The target is 4a-hydroxytetrahydrobiopterin dehydratase from Fibrobacter sp.

Target sequence: MDLKKMHCSPLSADAKPLNDNEENDLIKELKDWKLNREEVHKLTRTVKTETFPDAINLIGLLARVSQEEQHHPDLHLYYNKLVLDLYSHKAGGLTMNDFILAAKFGELIESVRH

Starting minibinder: GLEIELQLIFNAEEDIYEFEAYFSDEDDDELIESIRREFSPDADDDFEKILEEFLAEAEEIEEEFEE

Computed backbone of the complex, before any changes:
Amino acid sequence: MDLKKMHCSPLSADAKPLNDNEENDLIKELKDWKLNREEVHKLTRTVKTETFPDAINLIGLLARVSQEEQHHPDLHLYYNKLVLDLYSHKAGGLTMNDFILAAKFGELIESVRH
Amino acid sequence: GLEIELQLIFNAEEDIYEFEAYFSDEDDDELIESIRREFSPDADDDFEKILEEFLAEAEEIEEEFEE
């Protein structure tokens, strides 16, 4: 399965989150994302850039992918430290869309870190 | 030094981005400036231009703080 080549799909009004076994299988396809189950289940990744403008540029690139896929992260930026949280608000947890978006974000992050 | 914090939260119920930025003195956590914007991804607003304006404002704040 190559998540980064897939595309997010609209959630139905009664969409349910993935179960824990599905999450466990899908997280194996991701690099540097953490599965957080303390409250709403979410994927979390922290990215540190060399400069503040680099972080802002990365946010712009991530936003374009988010708009293309019609699925969006929560972002928290502390100067050059960016924390990305992904989950599907309407489903109340993680869906396939979150894993797809995480994989696409991972490809972008790796492309700007060298 | 200057601390800069930014939150960009997508509100799926309202289909809007909520953008908040805070600039603080790192030594005493004193708030120097805060910026808040909301924008719709469905409007033809240029998300990148909003970020560019934020960066320009952040550079001005950094210059004033260092003086």

All structures and binding effects here are computer predictions, not measurements.

## Mutant 1

With Q7->L/L8->N/E13->L, predicted affinity falls sharply, and the binder cannot be placed reliably. In the starting design, binder Q7 lies against target H76, while L8 touches target L75 and pairs with it through a backbone hydrogen bond. Loop residue E13 has no lasting contact. The swaps in the first strand are the likelier cause, since asparagine suits strands poorly and leucine removes a polar group beside H76.

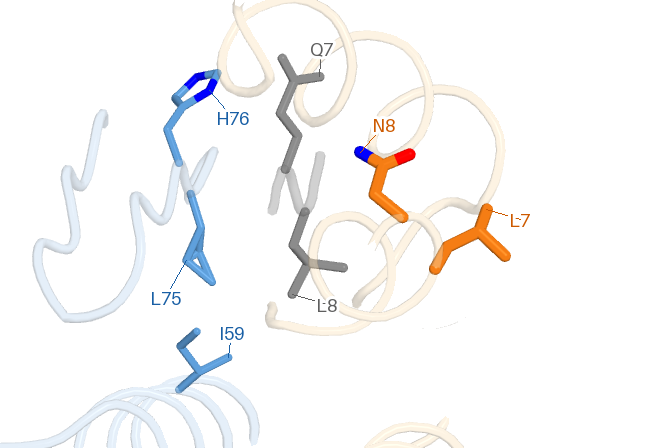
L8->N and Q7->L laid onto the earlier pose near target I59, L75 and H76, with old side chains gray, new ones orange and target residues blue. Here and below, any dashes link polar atoms that lie close in one sampled model; the text counts only contacts that most of the models share.

## Mutant 2

Q7->D/L8->P/D45->E/F47->Y is predicted to bind far worse, again without a trustworthy pose. Proline has no backbone NH and distorts strands, so it probably breaks the pairing of binder position 8 with target L75. The helix swaps are milder: D45 has no regular partner, and F47, which rests on target A63, only gains a hydroxyl.

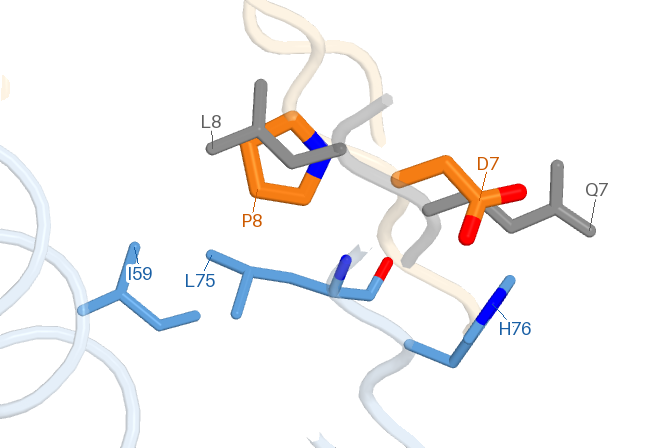
L8->P and Q7->D near target I59, L75 and H76.

## Mutant 3

Q7->H/E62->F ranks far better and becomes the running best. Where Q7 only leaned on target H76, H7 hydrogen-bonds to it and also reaches target Y78. Binder E62 merely grazed target Y79, whereas F62 sits against F52, P53 and Y79, a ring-rich patch that should suit phenylalanine better than a carboxylate.

Either swap could be responsible, and the pose also shifts. Binder L6, A12 and F47 gain target F52, H89 and Q67, respectively, while I9, L51 and F54 lose D74, I59 and F52.

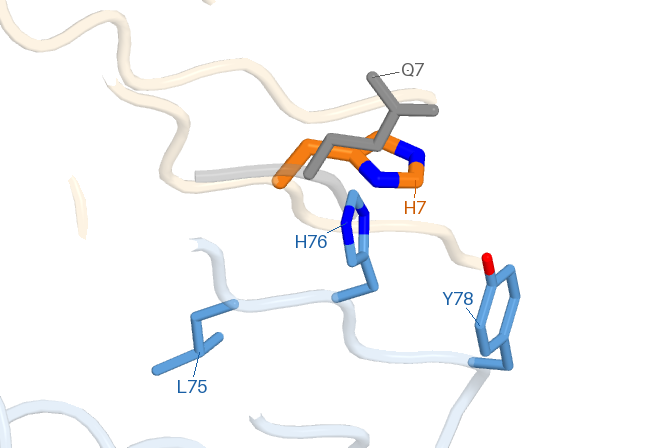
Q7->H with target L75, H76 and Y78.

## Mutant 4

The calculation strongly disfavors E5->K/F47->L/L51->Q and finds no dependable binding mode. Binder E5 had lain against target Y78, F47 against A63, Q67 and H72, and L51 only just reached A63. Shrinking one hydrophobic helix residue and making another polar may weaken the binder's core as well as its interface, though the charge reversal could also matter.

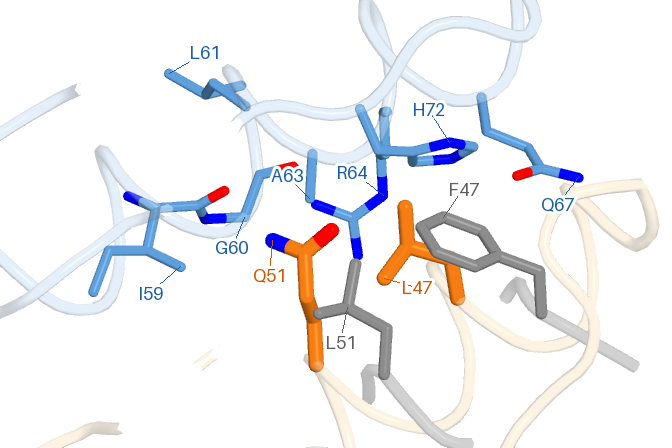
F47->L and L51->Q laid onto the earlier pose near target I59, A63, R64, Q67 and H72.

## Mutant 5

L8->E/F47->Y leaves predicted affinity about the same, so mutant 3 remains the running best. Binder E8 keeps the backbone bond to target L75 and also touches that residue. Y47 retains the phenylalanine's contacts and adds target S66, while binder L6 and A12 lose target F52 and H89. Position 8 can apparently take even a charge if the strand pairing survives.

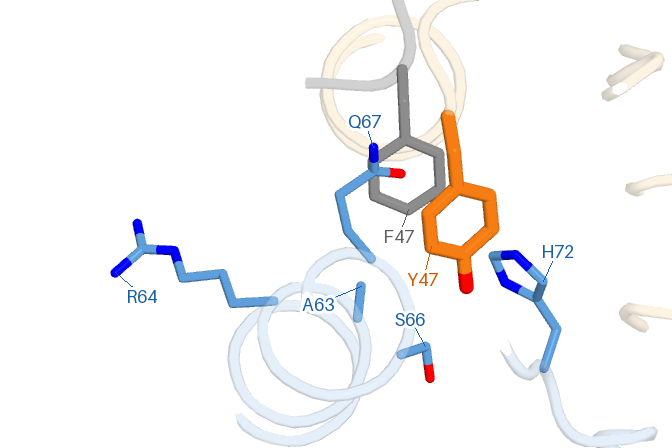
F47->Y with target A63, R64, S66, Q67 and H72.

## Mutant 6

L2->F/E5->F/E66->V is expected to hurt. Binder F5 lies against target Y78 as the glutamate did, and positions 2 and 66 give up their faint contact with target Y79. Binder H7 loses its hydrogen bond to target H76 and its contact with Y78, which may explain the decline.

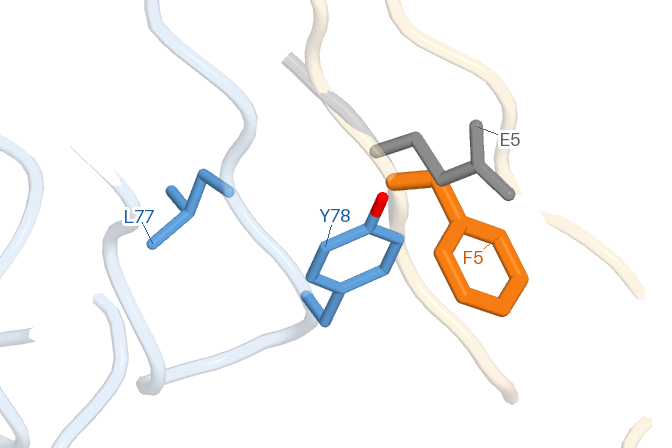
E5->F beside target L77 and Y78.

## Mutant 7

L2->Y/E5->D/E66->R also ranks worse than the running best. Binder D5 still meets target Y78, but Y2 and R66 find no partner. Binder I9 regains target D74 and L6 loses F52. H7 suffers the same losses as in mutant 6, so position 5 may help to seat it, although both mutants also alter positions 2 and 66.

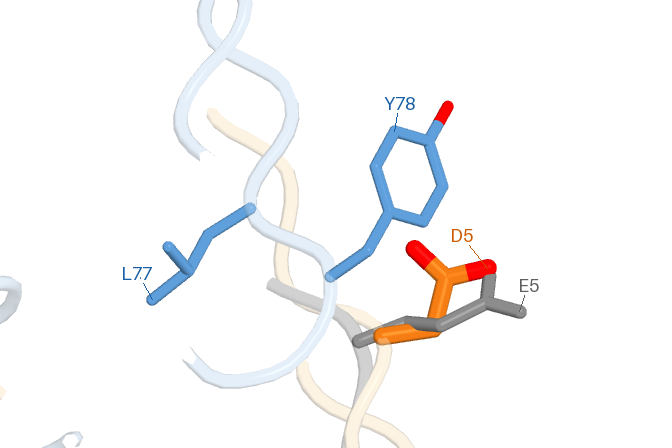
E5->D beside target L77 and Y78.

## Mutant 8

Predicted affinity rises with L8->V/A12->H/F47->Y, making this the running best. Binder V8, a good strand former, keeps the backbone bond to target L75 and adds side-chain contact. In the loop, H12 touches target H89 as alanine did, but also hydrogen-bonds to Y87. Y47 keeps H72 and lets go of A63 and Q67.

Since F47->Y was also in the neutral mutant 5, V8 and H12 are the likelier contributors.

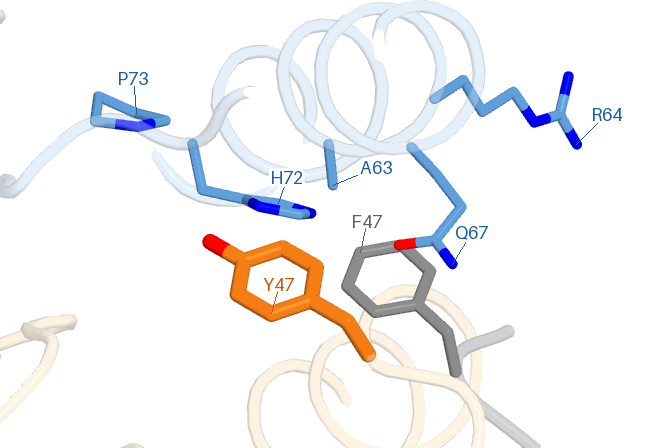
F47->Y near target A63, R64, Q67, H72 and P73.

## Mutant 9

H7->D/E48->L/F62->Y ranks about level with the running best and is not kept. Binder D7 preserves the hydrogen bond to target H76 without the histidine's ring contacts, and Y62 meets the same residues as F62. L48 gives up a salt bridge to target R64 but still lies along R64 and Q67, and adds A63. Nonpolar contact may be making up for the lost charge pair.

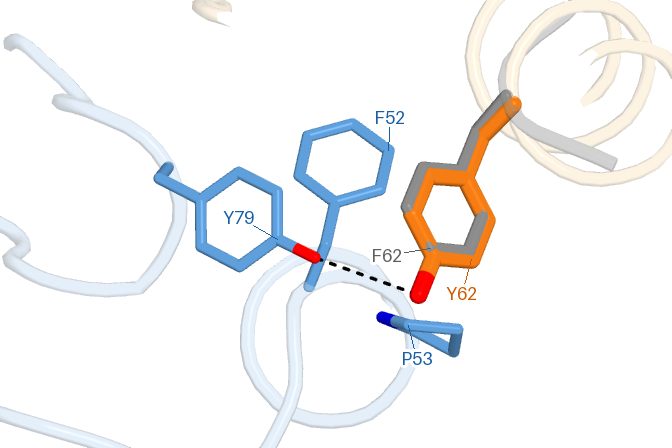
F62->Y with target F52, P53 and Y79.

## Mutant 10

I4->M/E5->M/H7->L/F62->Y is predicted to bind much worse. Both methionines keep their predecessors' contacts: target F52 and Y79 for binder position 4, and Y78 for position 5. L7 touches target H76 but cannot hydrogen-bond to it, and no longer reaches Y78. Binder Y62 loses target Y79, and Y17 loses its hydrogen bond to H72. Given that D7 was tolerated in mutant 9, the missing bond to H76 is a plausible part of the cost.

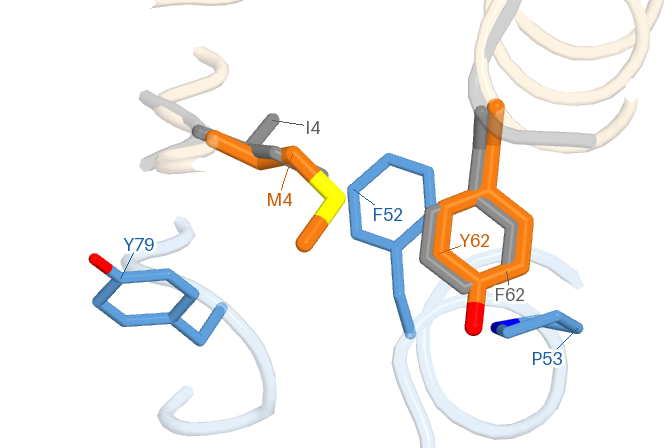
I4->M and F62->Y near target F52, P53 and Y79.

## Mutant 11

The calculation is essentially indifferent to V8->A/D46->T/E66->F, and mutant 8 stays the running best. Even alanine at binder position 8 maintains the pairing and contact with target L75. T46 newly touches target Q67, and F66 brushes Y79. Binder residues 47 and 48 gain backbone hydrogen bonds to Q67, so extra contacts alone need not improve the prediction.

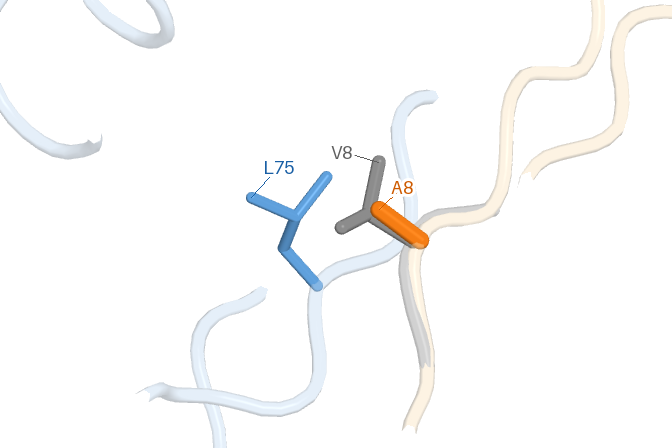
V8->A next to target L75.

## Mutant 12

I4->W/V8->L lowers predicted affinity. Binder W4 keeps the isoleucine's interactions with target F52 and Y79 and adds a hydrogen bond to the Y79 backbone, while L8 engages target L75 as valine did. Contacts are gained elsewhere too, so they do not explain the result. Both swaps remove beta-branched residues, which might leave the strand less stable.

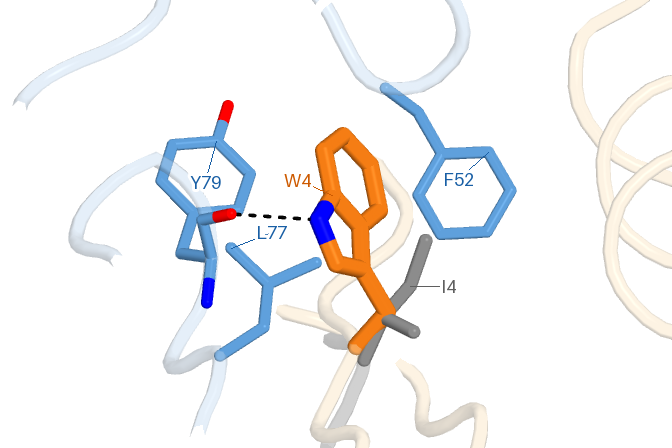
I4->W with target F52, L77 and Y79.

## Mutant 13

L2->R/Y17->V/E48->K/E52->D is strongly disfavored by the calculation. Binder K48 still lies along target R64 and Q67, but it replaces the salt bridge with a positive charge beside arginine, which is probably repulsive. V17, in the binder's second strand, cannot make the tyrosine's hydrogen bond to target H72. Binder positions 2 and 52 also lose their marginal contacts with target Y79 and R64.

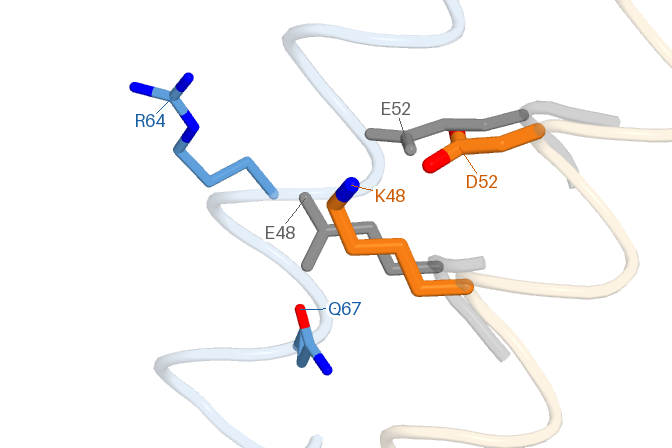
E48->K and E52->D near target R64 and Q67.

## Mutant 14

Predicted affinity drops steeply with H7->S/Y47->L/L55->I/E66->N. Binder S7 only skims target L75 and H76, apparently too short to replace the histidine's hydrogen bond. L47 hardly reaches target H72, and I55 keeps I56 but loses I59. Position 66 stays out of contact, and binder I4 loses its side-chain contact with target Y79. The interface thins in several places, so no single swap can be blamed.

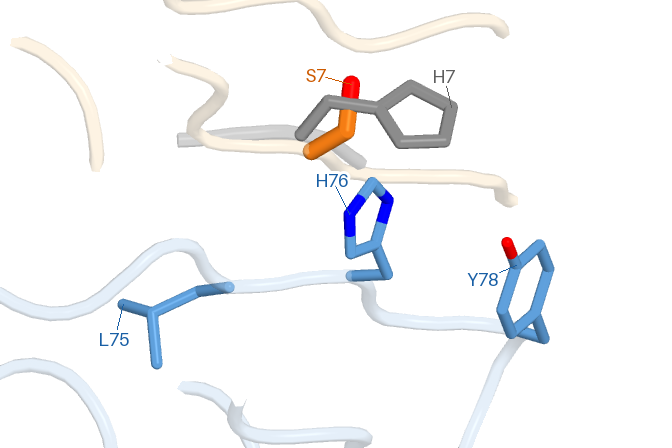
H7->S near target L75, H76 and Y78.

## Mutant 15

I4->M/L6->E/L51->P ranks far worse, and no convincing complex is obtained. Binder I4 and L6 had paired with target Y79 and L77, and L51 lay at the edge of I59 and A63. Glutamate puts a charge against the hydrophobic L77, while proline is likely to kink the binder's helix. Either could be enough.

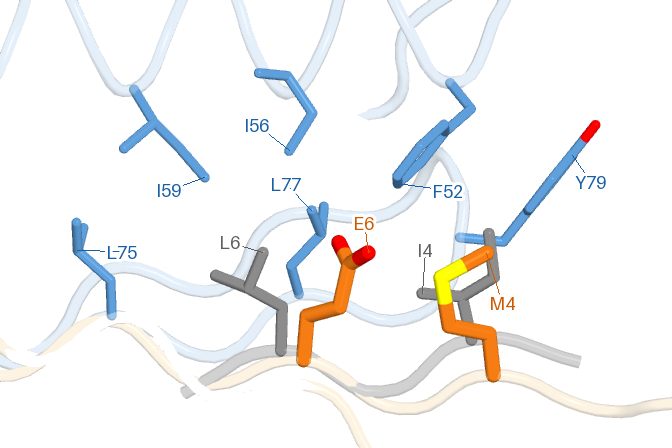
L6->E and I4->M near target F52, I56, I59, L75, L77 and Y79.

## Mutant 16

E5->D/V8->A/Y47->F/A58->L is expected to hurt badly. The shorter binder D5 now scarcely meets target Y78, and H7 loses that residue too, as in mutant 7. F47 trades target H72 for A63 and Q67, while binder Y17 loses its hydrogen bond to H72. L58 makes only glancing contact with target F52 and I56. A8 keeps its interactions and was tolerated in mutant 11, so the weakened hold on Y78 and H72 is more suspect.

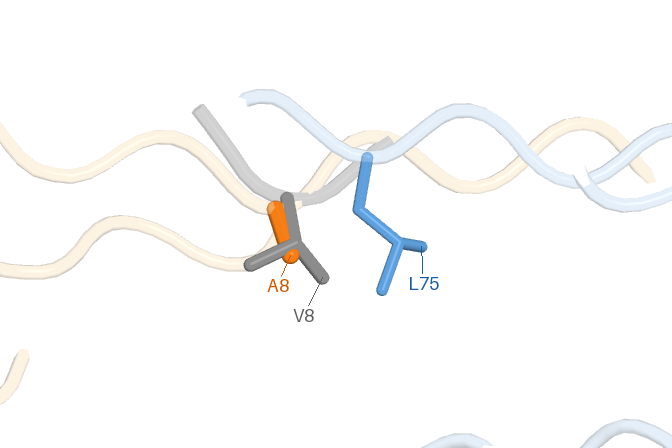
V8->A beside target L75.

## Mutant 17

L6->I/D44->E/E48->L/E67->Q is predicted to bind better and becomes the running best. Binder I6 keeps the pairing and contact with target L77 and adds F52. D44 had no lasting partner, but the longer E44 rests against target H72 and hydrogen-bonds to it, perhaps replacing the bond that binder Y17 loses here. L48 trades the R64 salt bridge for contact with A63, and both E44 and L48 form backbone hydrogen bonds to target Q67. The binder's own Q67 stays off the interface.

E48->L was part of the neutral mutant 9, which hints that I6 or E44 supplies the gain.

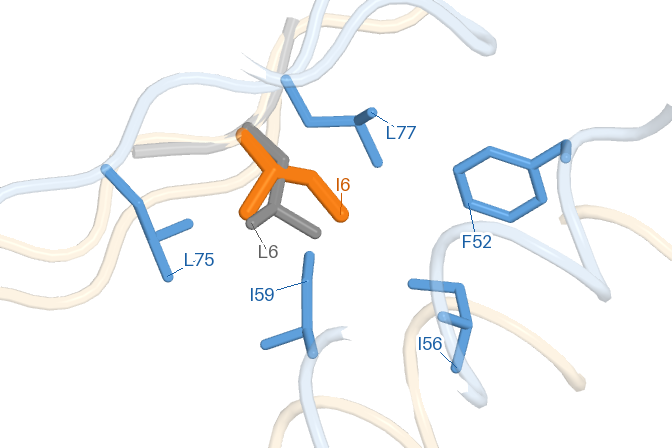
L6->I with target F52, I56, I59, L75 and L77.

## Mutant 18

D45->Q/L48->I/L51->V/F62->H ranks far worse than the running best. Binder H62 holds only target F52, losing P53 and Y79, and I48 loses A63 and the backbone bond to Q67. V51 does reach target A63, while Q45 remains marginal. The hydrogen bonds from binder H12 to target Y87 and from E44 to H72 also disappear. A more polar ring at 62 probably suits its patch less well, and two beta-branched residues may strain the helix.

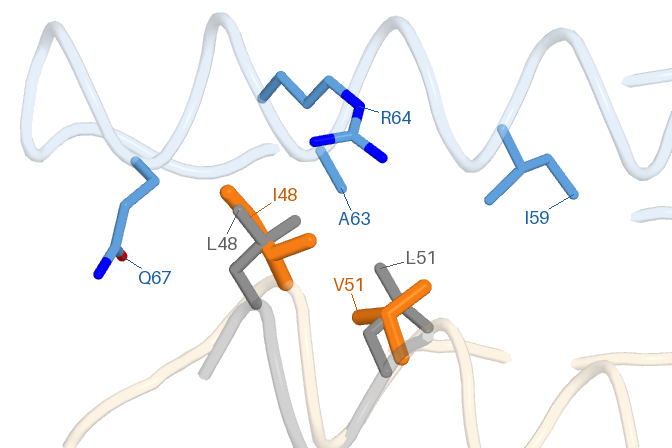
L48->I and L51->V near target I59, A63, R64 and Q67.

## What the target wants

Mutant 17 is the overall best and is predicted to bind far better than the starting design. It carries Q7->H/E62->F, L8->V/A12->H/F47->Y and L6->I/D44->E/E48->L/E67->Q.

Final sequence: GLEIEIHVIFNHEEDIYEFEAYFSDEDDDELIESIRREFSPDAEDDYLKILEEFLAEAEEIFEEFEQ

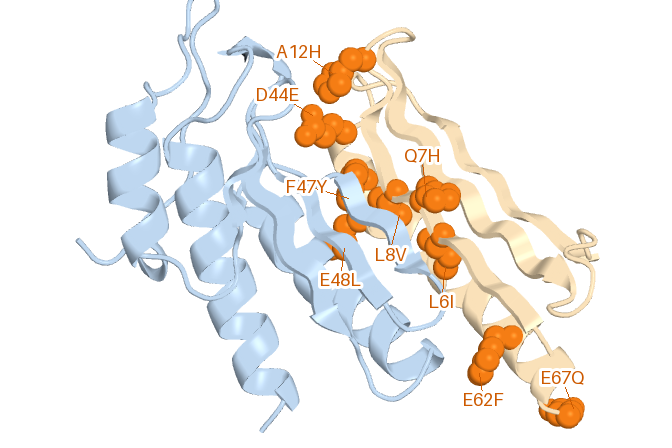
The final complex, with the target pale blue, the binder pale orange and side chains that differ from the start as orange spheres.

The swaps came in groups, so preferences at single positions are inferences. The predictions favor a binder strand paired with the target's, with positions 4, 6 and 8 bonded to the backbone of target Y79, L77 and L75. Isoleucine suits 4 and 6, both against target F52. Position 8 is more forgiving, with valine in the best design. Glutamate is favored at 5, beside target Y78, and 7 needs a side chain able to hydrogen-bond to H76, with histidine also covering Y78. In the following loop, histidine at 12 bonds to target Y87 and H89.

Along the binder's helix, the calculation favors glutamate at 44 and tyrosine at 47 against target H72, leucine at 48 along A63, R64 and Q67, and leucine at 55 on I56 and I59. Binder E52 supplies the salt bridge to target R64 in the final model. Position 62 calls for phenylalanine, or possibly tyrosine, over target F52, P53 and Y79.

The predictions argue against proline in the pairing strand or helix, a charge at binder position 6, a positive residue facing target R64, leucine at 47, and swaps that leave target H76 or H72 without a hydrogen-bond partner.